Designing a minibinder for a PemK/MazF family toxin

How can a small protein grip a surface that is part greasy and part charged? This site, on a type II toxin-antitoxin system PemK/MazF family toxin from Pedobacter, mixes leucines and aromatic rings with lysine, arginine, acids and exposed backbone. A binder has to cover nonpolar surface while giving each polar group it buries a partner in place of water.

Target sequence: MPAYKRGDVLLVYFPFSDDPNQSKLRPAVLLEDSIDDHIVVKCTKTDVSKYGPCIKVNKGSSEYEDMGLWEPTYISITETAELKKHDIHSYLGECPESLIDKIDELCEKHKKGN

Starting binder, 74 residues: GDEERAAIVEVLAAETDNLIKAGKLAEAKITLEKAQNIMMEVKAGIPDDPKYTGEEEQIIITLFDLQYRHKQAQ

Modelled complex:
């Protein structure tokens, strides 16, 4: 019973990289959905561009509104997580396909550029 | 301080919920935006890393829910 699809924007308990037993509730974009695992990429209000590749979602843009956002938002390409169903709180909206494609492109470049 | 601002946000969120249920969507948008702006002011200058308190977490959940419900009601 897949409740979600690739490109959905979800409110999730996103684990801290330095303490994965702890998490913070935040928006994330679903990149891959399976019965047991959900691969998401973090959305953050912090301008993380000096720490790694990211996509700024401009306030007032159609993407911003479609995604259900109301805070400043950066999609932090290097910050992905594997989540279980219980880590997902609720649905916020969706990304247009062009944005999903851009996220995938940047994620692939990051993996190759390690 | 932050506790007083959080209490104001909770009142505005409850008002927004009532306005959405009453179909008063323009008024709901105004009260929702007030709540969102206050919440952003409380968090201004705070790094994105601090874990929410239980009260803050519930407020964030409520504000995202209200935004979704308002959008769907339009």
């Amino acid at each position: 019973m897949p409740a979600y699809k690739r490109g959905d924007v979800l409110l999730v308990y996103f684990p801290f990289s330095d303490d994965p037993n702890q998490s913070k509730l935040r928006p994330a974009v679903l990149l891959e959905d399976s019965i047991d695992d959900h691969i998401v990429v973090k959305c953050t209000k912090t301008d993380v561009s000096k720490y790694g590749p990211c996509i700024k979602v401009n306030k007032g843009s159609s993407e911003y509104e479609d995604m259900g956002l109301w805070e400043p938002t950066y999609i932090s390409i290097t910050e992905t997580a594997e989540l279980k169903k219980h880590d997902i709180h609720s649905y916020l909206g969706e990304c247009p396909e062009s944005l999903i494609d851009k996220i995938d492109e940047l994620c692939e470049k990051h993996k190759k550029g390690n | 301080g932050d506790e007083e601002r959080a209490a104001i946000v909770e009142v505005l969120a409850a008002e927004t919920d009532n306005l959405i249920k009453a179909g008063k969507l323009a008024e709901a948008k105004i009260t929702l935006e007030k709540a969102q702006n206050i919440m952003m002011e409380v968090k201004a200058g705070i790094p994105d890393d601090p874990k929410y308190t239980g009260e803050e977490e519930q407020i964030i959940i409520t504000l995202f829910d209200l935004q979704y419900r308002h959008k769907q009601a339009q």

The binder meets the target with helix 2, helix 3 and the loop between them. All structures and binding effects described here are computed predictions, with no measurements behind them. Each mutant is made from the best design so far and compared with it, and its substitutions are dropped unless it takes over that role.

1. What do D48Y and E57Q do together? In the binder's loop, D48 forms salt bridges and backbone hydrogen bonds with target K24 and R26, hydrogen-bonds to T44 and touches K45. Binder E57, in helix 3, lies against target Y13 and L25. Result: a large predicted loss, with no reliable bound structure. Removing an acid from a basic patch is a plausible cause, but either substitution could contribute.

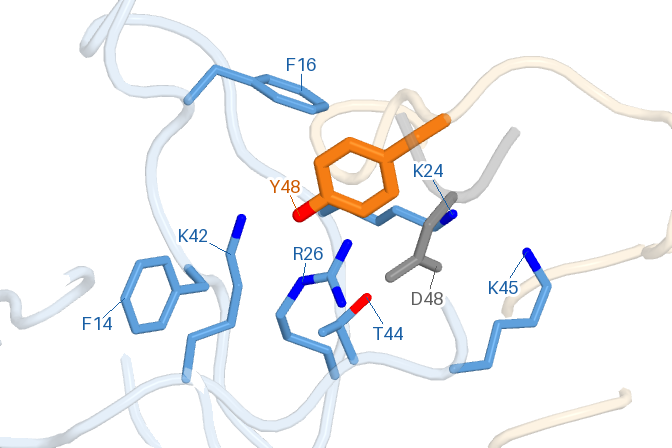
D48Y overlaid on the earlier pose near target K24, R26 and T44, with the old side chain gray, the new one orange and target residues blue. These views use one predicted model apiece and draw its polar contacts as dashes; some don't hold up in repeat predictions, and the text doesn't count them.

2. How does F64R fare? Binder F64, in helix 3, sits among target L11, P27, W70 and L92. Result: this mutant is predicted to bind far more weakly, and its placement is uncertain. Arginine probably cannot replace the ring's packing, and these nonpolar neighbors offer its charge no partner.

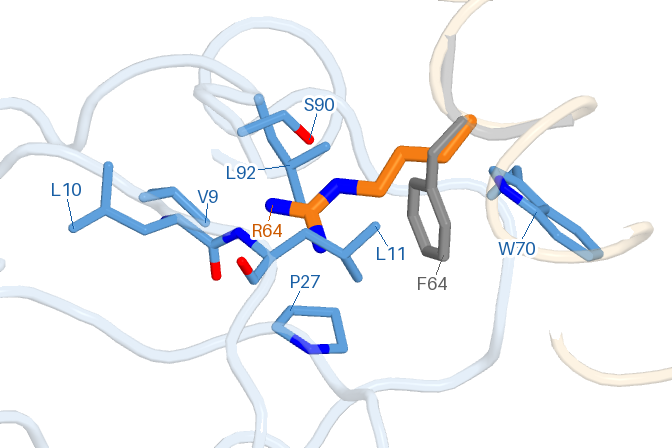
F64R overlaid on the earlier pose among target L11, P27, W70 and L92.

3. What about F64Q with Q67V? Binder F64 occupies that nonpolar patch, while Q67, a turn further on, touches target W70 and hydrogen-bonds to the backbone of G68 and L69. Result: the pair is predicted to be very damaging, and no dependable complex emerges. Glutamine is likely a poor match for the patch, and valine's side chain cannot hydrogen-bond, though the effects are not separated.

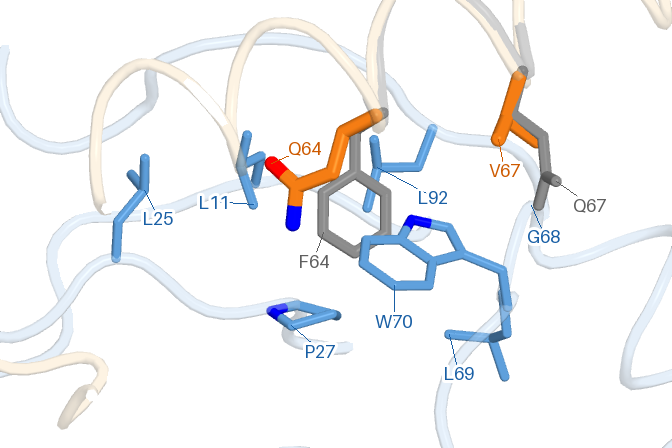
F64Q and Q67V overlaid on the earlier pose near target L11, G68, L69 and W70.

4. What happens with K43F and E57I? Binder K43, in helix 2, rests against target K45 and forms a salt bridge with E71; binder E57 touches target Y13 and L25. Result: a much poorer predicted binder, with no trustworthy docking. Phenylalanine cannot keep the salt bridge, which may matter, but isoleucine's share is unknown.

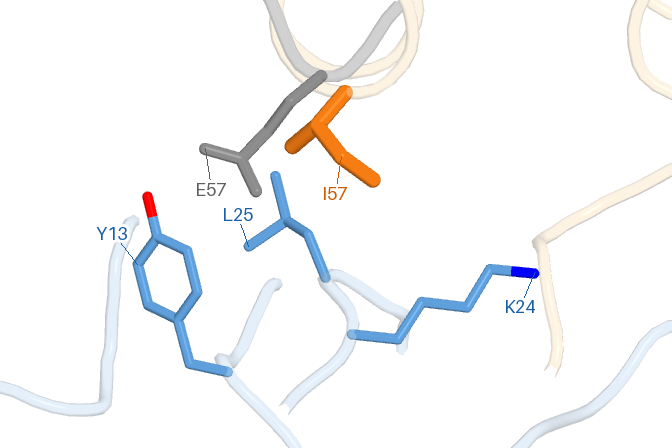
E57I overlaid on the earlier pose beside target Y13, K24 and L25.

5. How do I61V and F64N compare? In binder helix 3, I61 contacts target L25 and H89, next to F64 on the leucine patch. Result: predicted binding is far weaker, and the model cannot settle on a pose. Both side chains shrink and one turns polar, probably leaving the nonpolar surface poorly covered.

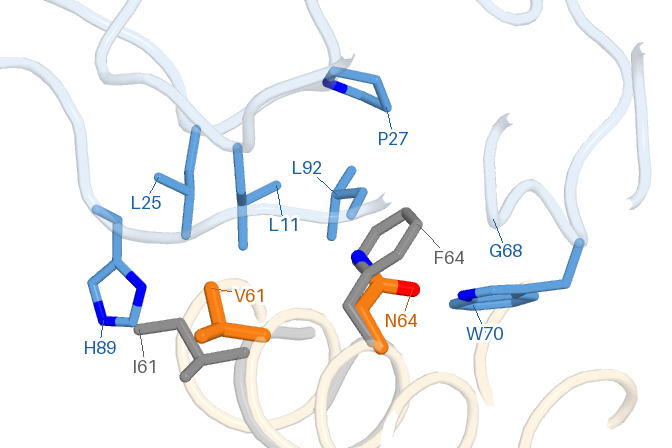
F64N and I61V overlaid on the earlier pose near target L11, L25, H89 and L92.

6. What does K51P do? Binder K51, in the loop, leans on target F16 and hydrogen-bonds to Q22. Result: a predicted gain, and this mutant becomes the best design so far. P51 keeps the F16 contact, although the Q22 bond goes, as does the salt bridge from binder D48 to target K24. The contacts alone do not explain the gain; proline may stiffen the loop in a suitable shape.

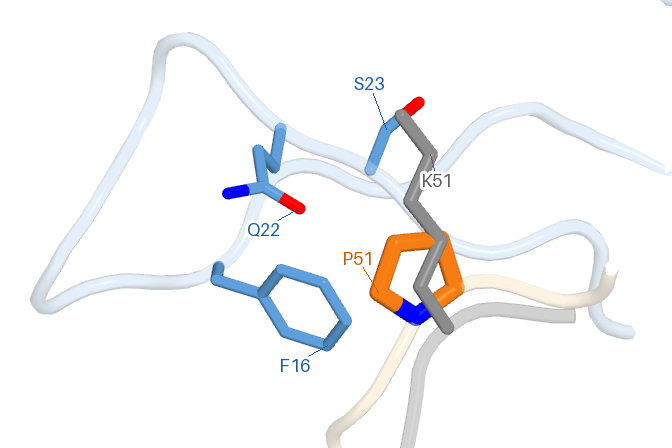
K51P beside target F16, Q22 and S23.

7. What follows from L63V with Q67D? Binder L63, in helix 3, touches target W70, and binder Q67 now hydrogen-bonds to the backbone of target L69. Result: a large predicted loss, without a credible bound arrangement. Valine has less reach and suits helices less well, while aspartate could put a charge near backbone carbonyls. Either might be responsible.

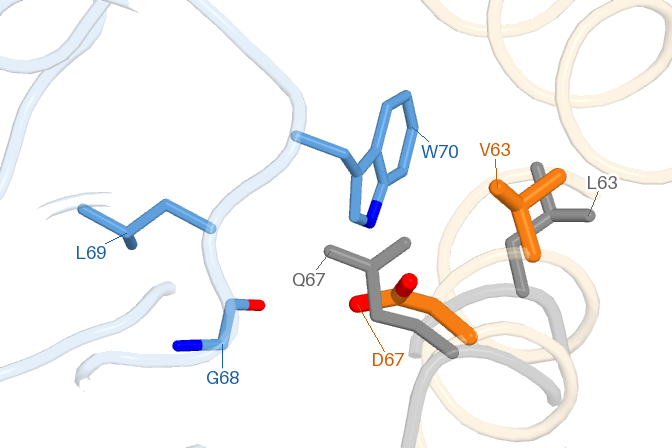
Q67D and L63V overlaid on the earlier pose near target G68, L69 and W70.

8. How do Q36M and L63Y fare? Binder Q36, in helix 2, and L63, in helix 3, both lie against target W70. Result: the mutant is predicted to bind much more weakly. M36 still touches W70, but Y63 finds no lasting contact and binder M39 loses the ring. Binder D49 gains salt bridges to target K24 and R26, while binder K43 loses its bridge to target E71. Disturbed packing around W70 may be shifting the wider interface.

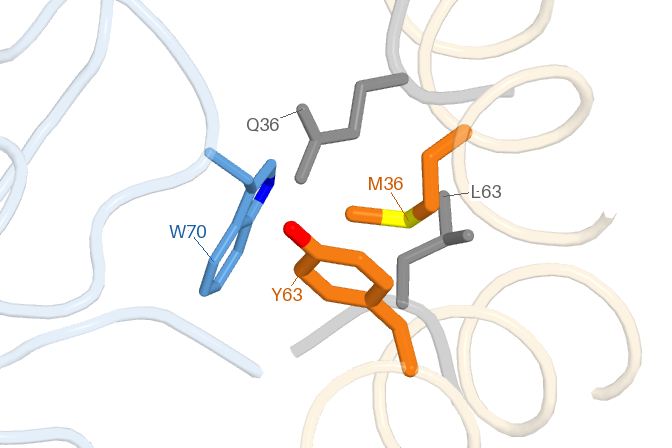
Q36M and L63Y around target W70.

9. What do M40Y and Y68L do? Binder M40, in helix 2, contacts target W70 and E71; binder Y68, in helix 3, rests on target Y91. Result: a poorer predicted binder. Y40 touches target E71 and P72 but not W70, and L68 only grazes Y91. Binder F64 also loses target P27. Weaker packing on Y91 is one possible cause, though neither substitution is tested alone.

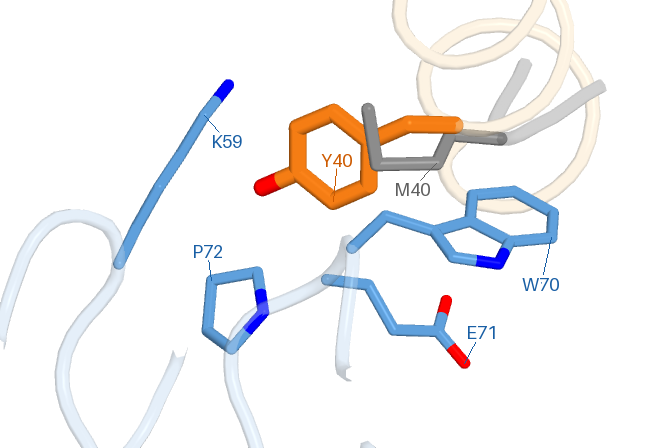
M40Y near target W70, E71 and P72.

10. What does Q36M do by itself? Binder Q36 is one of the side chains surrounding target W70. Result: it is predicted to be very damaging, and the binder's position becomes uncertain. This substitution could therefore account for much of the loss in mutant 8. Methionine would seem to suit a tryptophan, and the contacts do not reveal why glutamine does better.

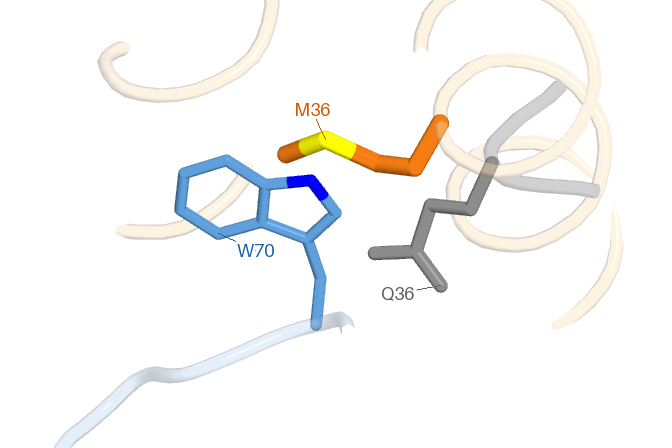
Q36M beside target W70.

11. What comes of M40F with P50Y? Binder M40 touches target W70 and E71, while P50, in the binder's loop, just brushes target F16 and K24. Result: a large predicted gain, so both substitutions join K51P in the best design so far. F40 lies against target K45, E71 and P72, and Y50 makes a backbone hydrogen bond to target K24. Binder E57, I60 and F64 lose touch with target Y13, W70 and P27, respectively. The new packing or a better seated loop may outweigh this, but the credit cannot be divided.

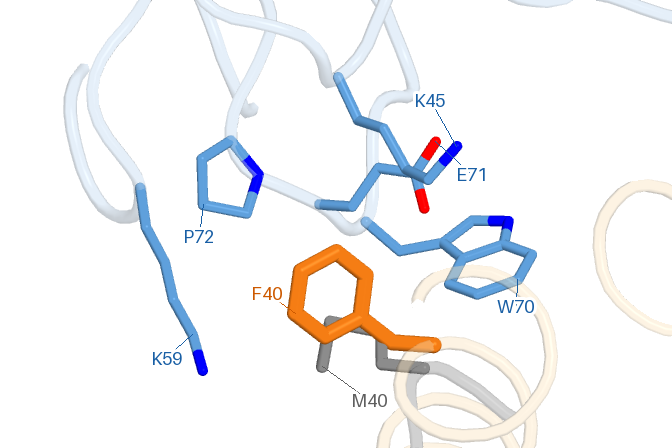
M40F near target K45, W70, E71 and P72.

12. How do K43I and Y52F compare? Binder K43 touches target K45 and pairs with E71; Y52, in the binder's loop, lies on target K24 and L25. Result: the pair is predicted to bind more weakly. I43 touches K45 and W70, and F52 keeps the tyrosine's contacts. The missing salt bridge is the likelier cause, although losing the hydroxyl could also count.

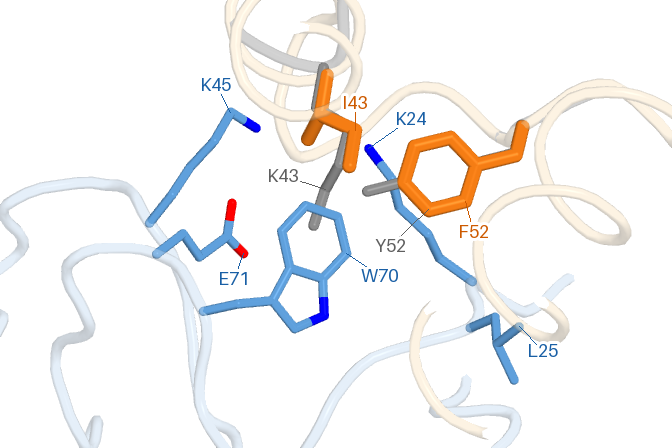
K43I and Y52F with target K24, L25, K45, W70 and E71.

13. What about Q36F with K71Q? Binder Q36 touches target W70, and binder K71, in helix 3, hydrogen-bonds to the backbone of target E65. Result: a far poorer predicted binder. Neither new side chain holds a steady contact, and binder M39 and L63 both lose W70. As with methionine, a more hydrophobic residue at 36 may unsettle this group, though the lost lysine bond is another candidate.

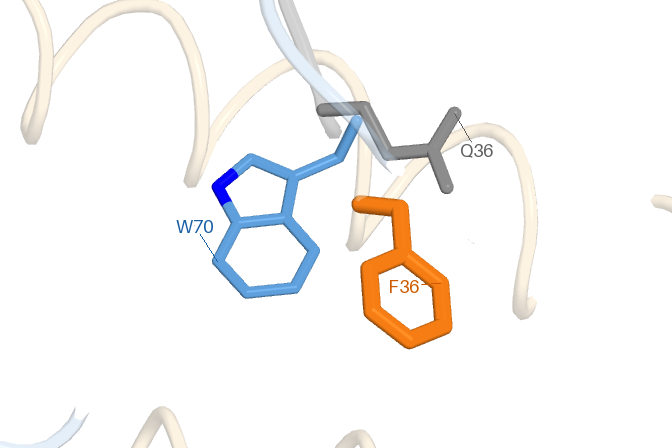
Q36F beside target W70.

14. What happens with K43R and L63N? Binder K43 contacts target K45 and bridges to E71, and binder L63 lies against target W70. Result: the predicted loss is large. R43 retains both contacts and adds W70, whereas N63 has no stable partner. Binder Q36 loses W70, and F40 moves onto it from target E71 and P72. Since the salt bridge survives, suspicion falls on the lost leucine, though arginine's bulk may contribute.

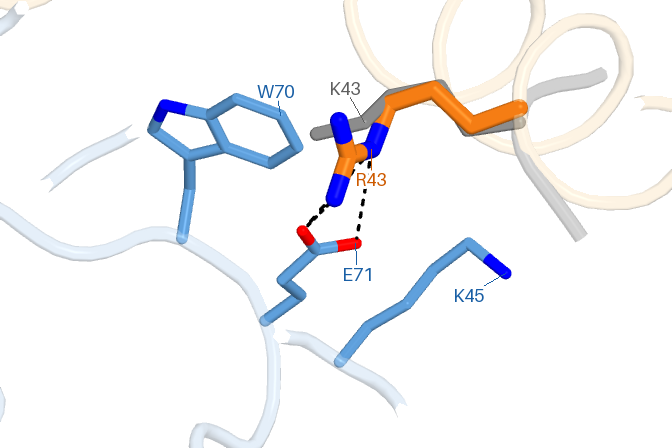
K43R near target K45, W70 and E71.

15. How do L63T and F64W fare? Binder L63 touches target W70, and binder F64 currently contacts target L11, W70 and L92. Result: together they are predicted to be very damaging. W64 keeps those neighbors and reaches target P27, but T63 makes no sustained contact and binder Q36 again loses W70. Threonine may be too short and polar, or the larger ring may displace the helix.

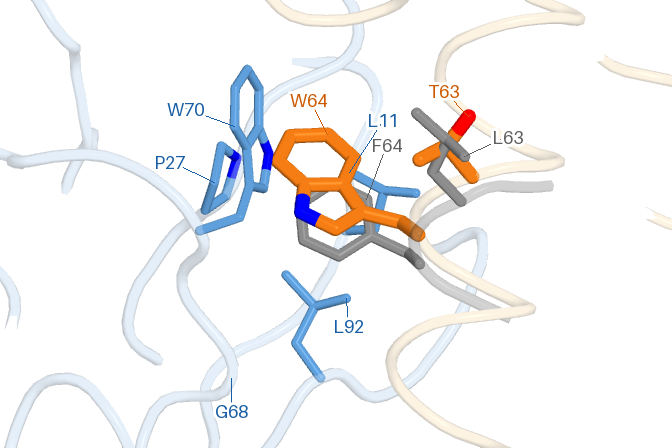
F64W and L63T among target L11, P27, W70 and L92.

16. What does the reversal P51K do? Binder P51 rests on target F16 from a loop that now includes Y50. Result: a predicted loss. K51 touches target F16 and Q22 and hydrogen-bonds to the backbone of S23, while binder Y52 loses target L25. Proline is thus favored in both settings tested, consistent with loop shape mattering more than lysine's extra bond.

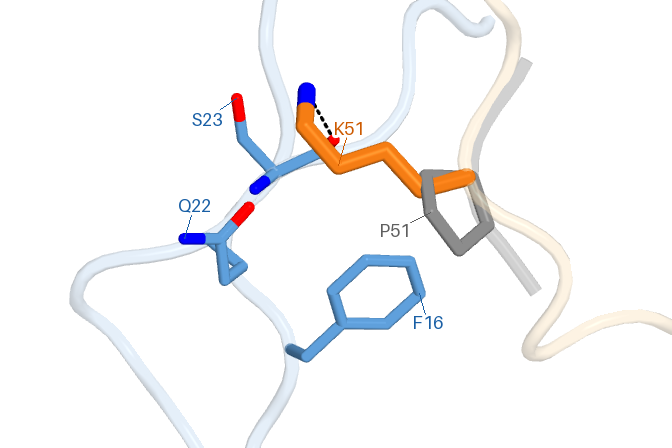
P51K beside target F16, Q22 and S23.

17. What follows from I61L with L63D? Binder I61 contacts target L25 and H89, and binder L63 contacts target W70. Result: the mutant is predicted to bind far more weakly and has no well-defined pose. A charge against the tryptophan face looks more disruptive than exchanging two nonpolar isomers, but that remains an inference.

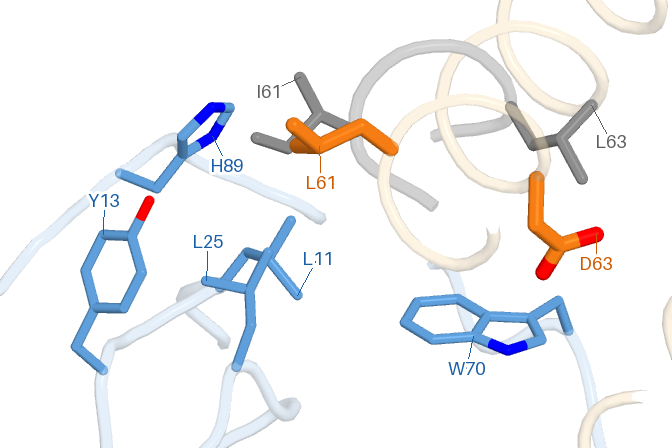
I61L and L63D overlaid on the earlier pose near target L25, W70 and H89.

18. What do N37D and D48W do? Binder N37, in helix 2, scarcely reaches target K59. Binder D48 has backbone hydrogen bonds with target K24 and R26, a salt bridge to R26, a hydrogen bond to T44 and contact with T46. Result: a poorer predicted binder. D37 gains a salt bridge to K59, but W48 keeps only the backbone bond to K24. The new ion pair probably cannot repay the loss of the aspartate's network.

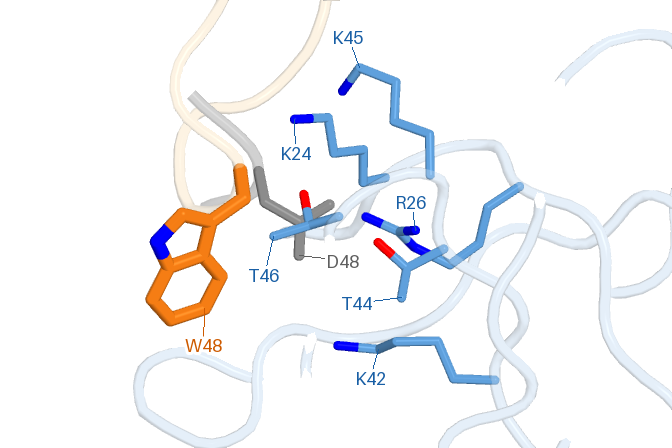
D48W near target K24, R26, T44 and T46.

19. How do F40I and Q67H compare? Binder F40 touches target K45, E71 and P72, and binder Q67 hydrogen-bonds to the backbone of target G68. Result: the pair is predicted to be advantageous, and both substitutions are kept. I40 contacts target W70 and E71. H67 lies against target G68 and W70 and hydrogen-bonds to the backbone of L69, while binder F64 regains target P27. Fuller enclosure of W70 is a plausible reason, with neither substitution isolated.

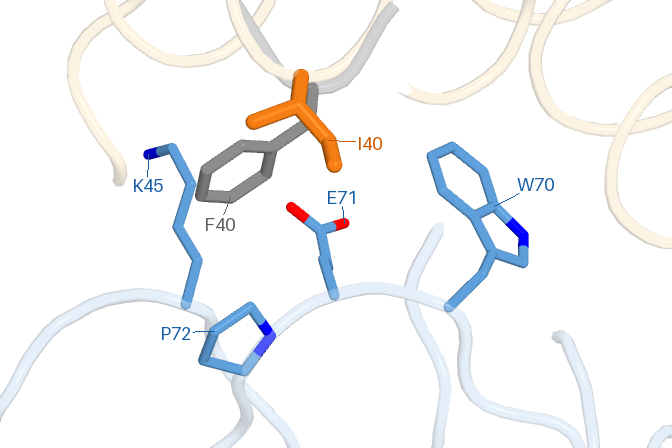
F40I near target K45, W70, E71 and P72.

Mutant 19 is the best design overall. It carries M40I, P50Y, K51P and Q67H, has a confidently modelled interface, and is predicted to bind far more tightly than the starting design.

Final binder: GDEERAAIVEVLAAETDNLIKAGKLAEAKITLEKAQNIMIEVKAGIPDDYPYTGEEEQIIITLFDLHYRHKQAQ

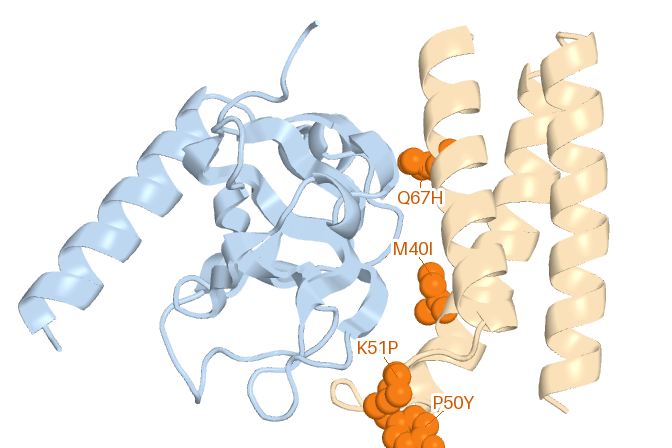
The final complex, with the target pale blue, the binder pale orange and the side chains that differ from the start as orange spheres.

What does this target want from a binder? The predictions favor close packing around target W70, supplied by binder Q36, M39, I40, L63, F64 and H67. Phenylalanine at 64 also covers target L11, P27 and L92, with binder I60 and I61 on target L25 and binder Y68 on target Y91. Single substitutions argue against arginine at 64 and methionine at 36, so added hydrophobicity is no general remedy. Leucine is favored at 63, where every replacement comes with a large predicted loss, though always alongside another change. At 67, the favored designs have a side chain able to hydrogen-bond to the target's backbone.

In the loop, the predictions favor a small acid at binder position 48 for target R26 and T44, and proline at 51 against target F16. Binder Y50 and Y52 meet target K24, although the evidence for each comes from paired changes. Binder K43 supplies a positive charge for target E71, and binder K71 reaches the backbone of target E65 and D66. The predictions discourage small polar or charged residues at 63 and 64, bulky rings at 48, and giving up the charge at 43.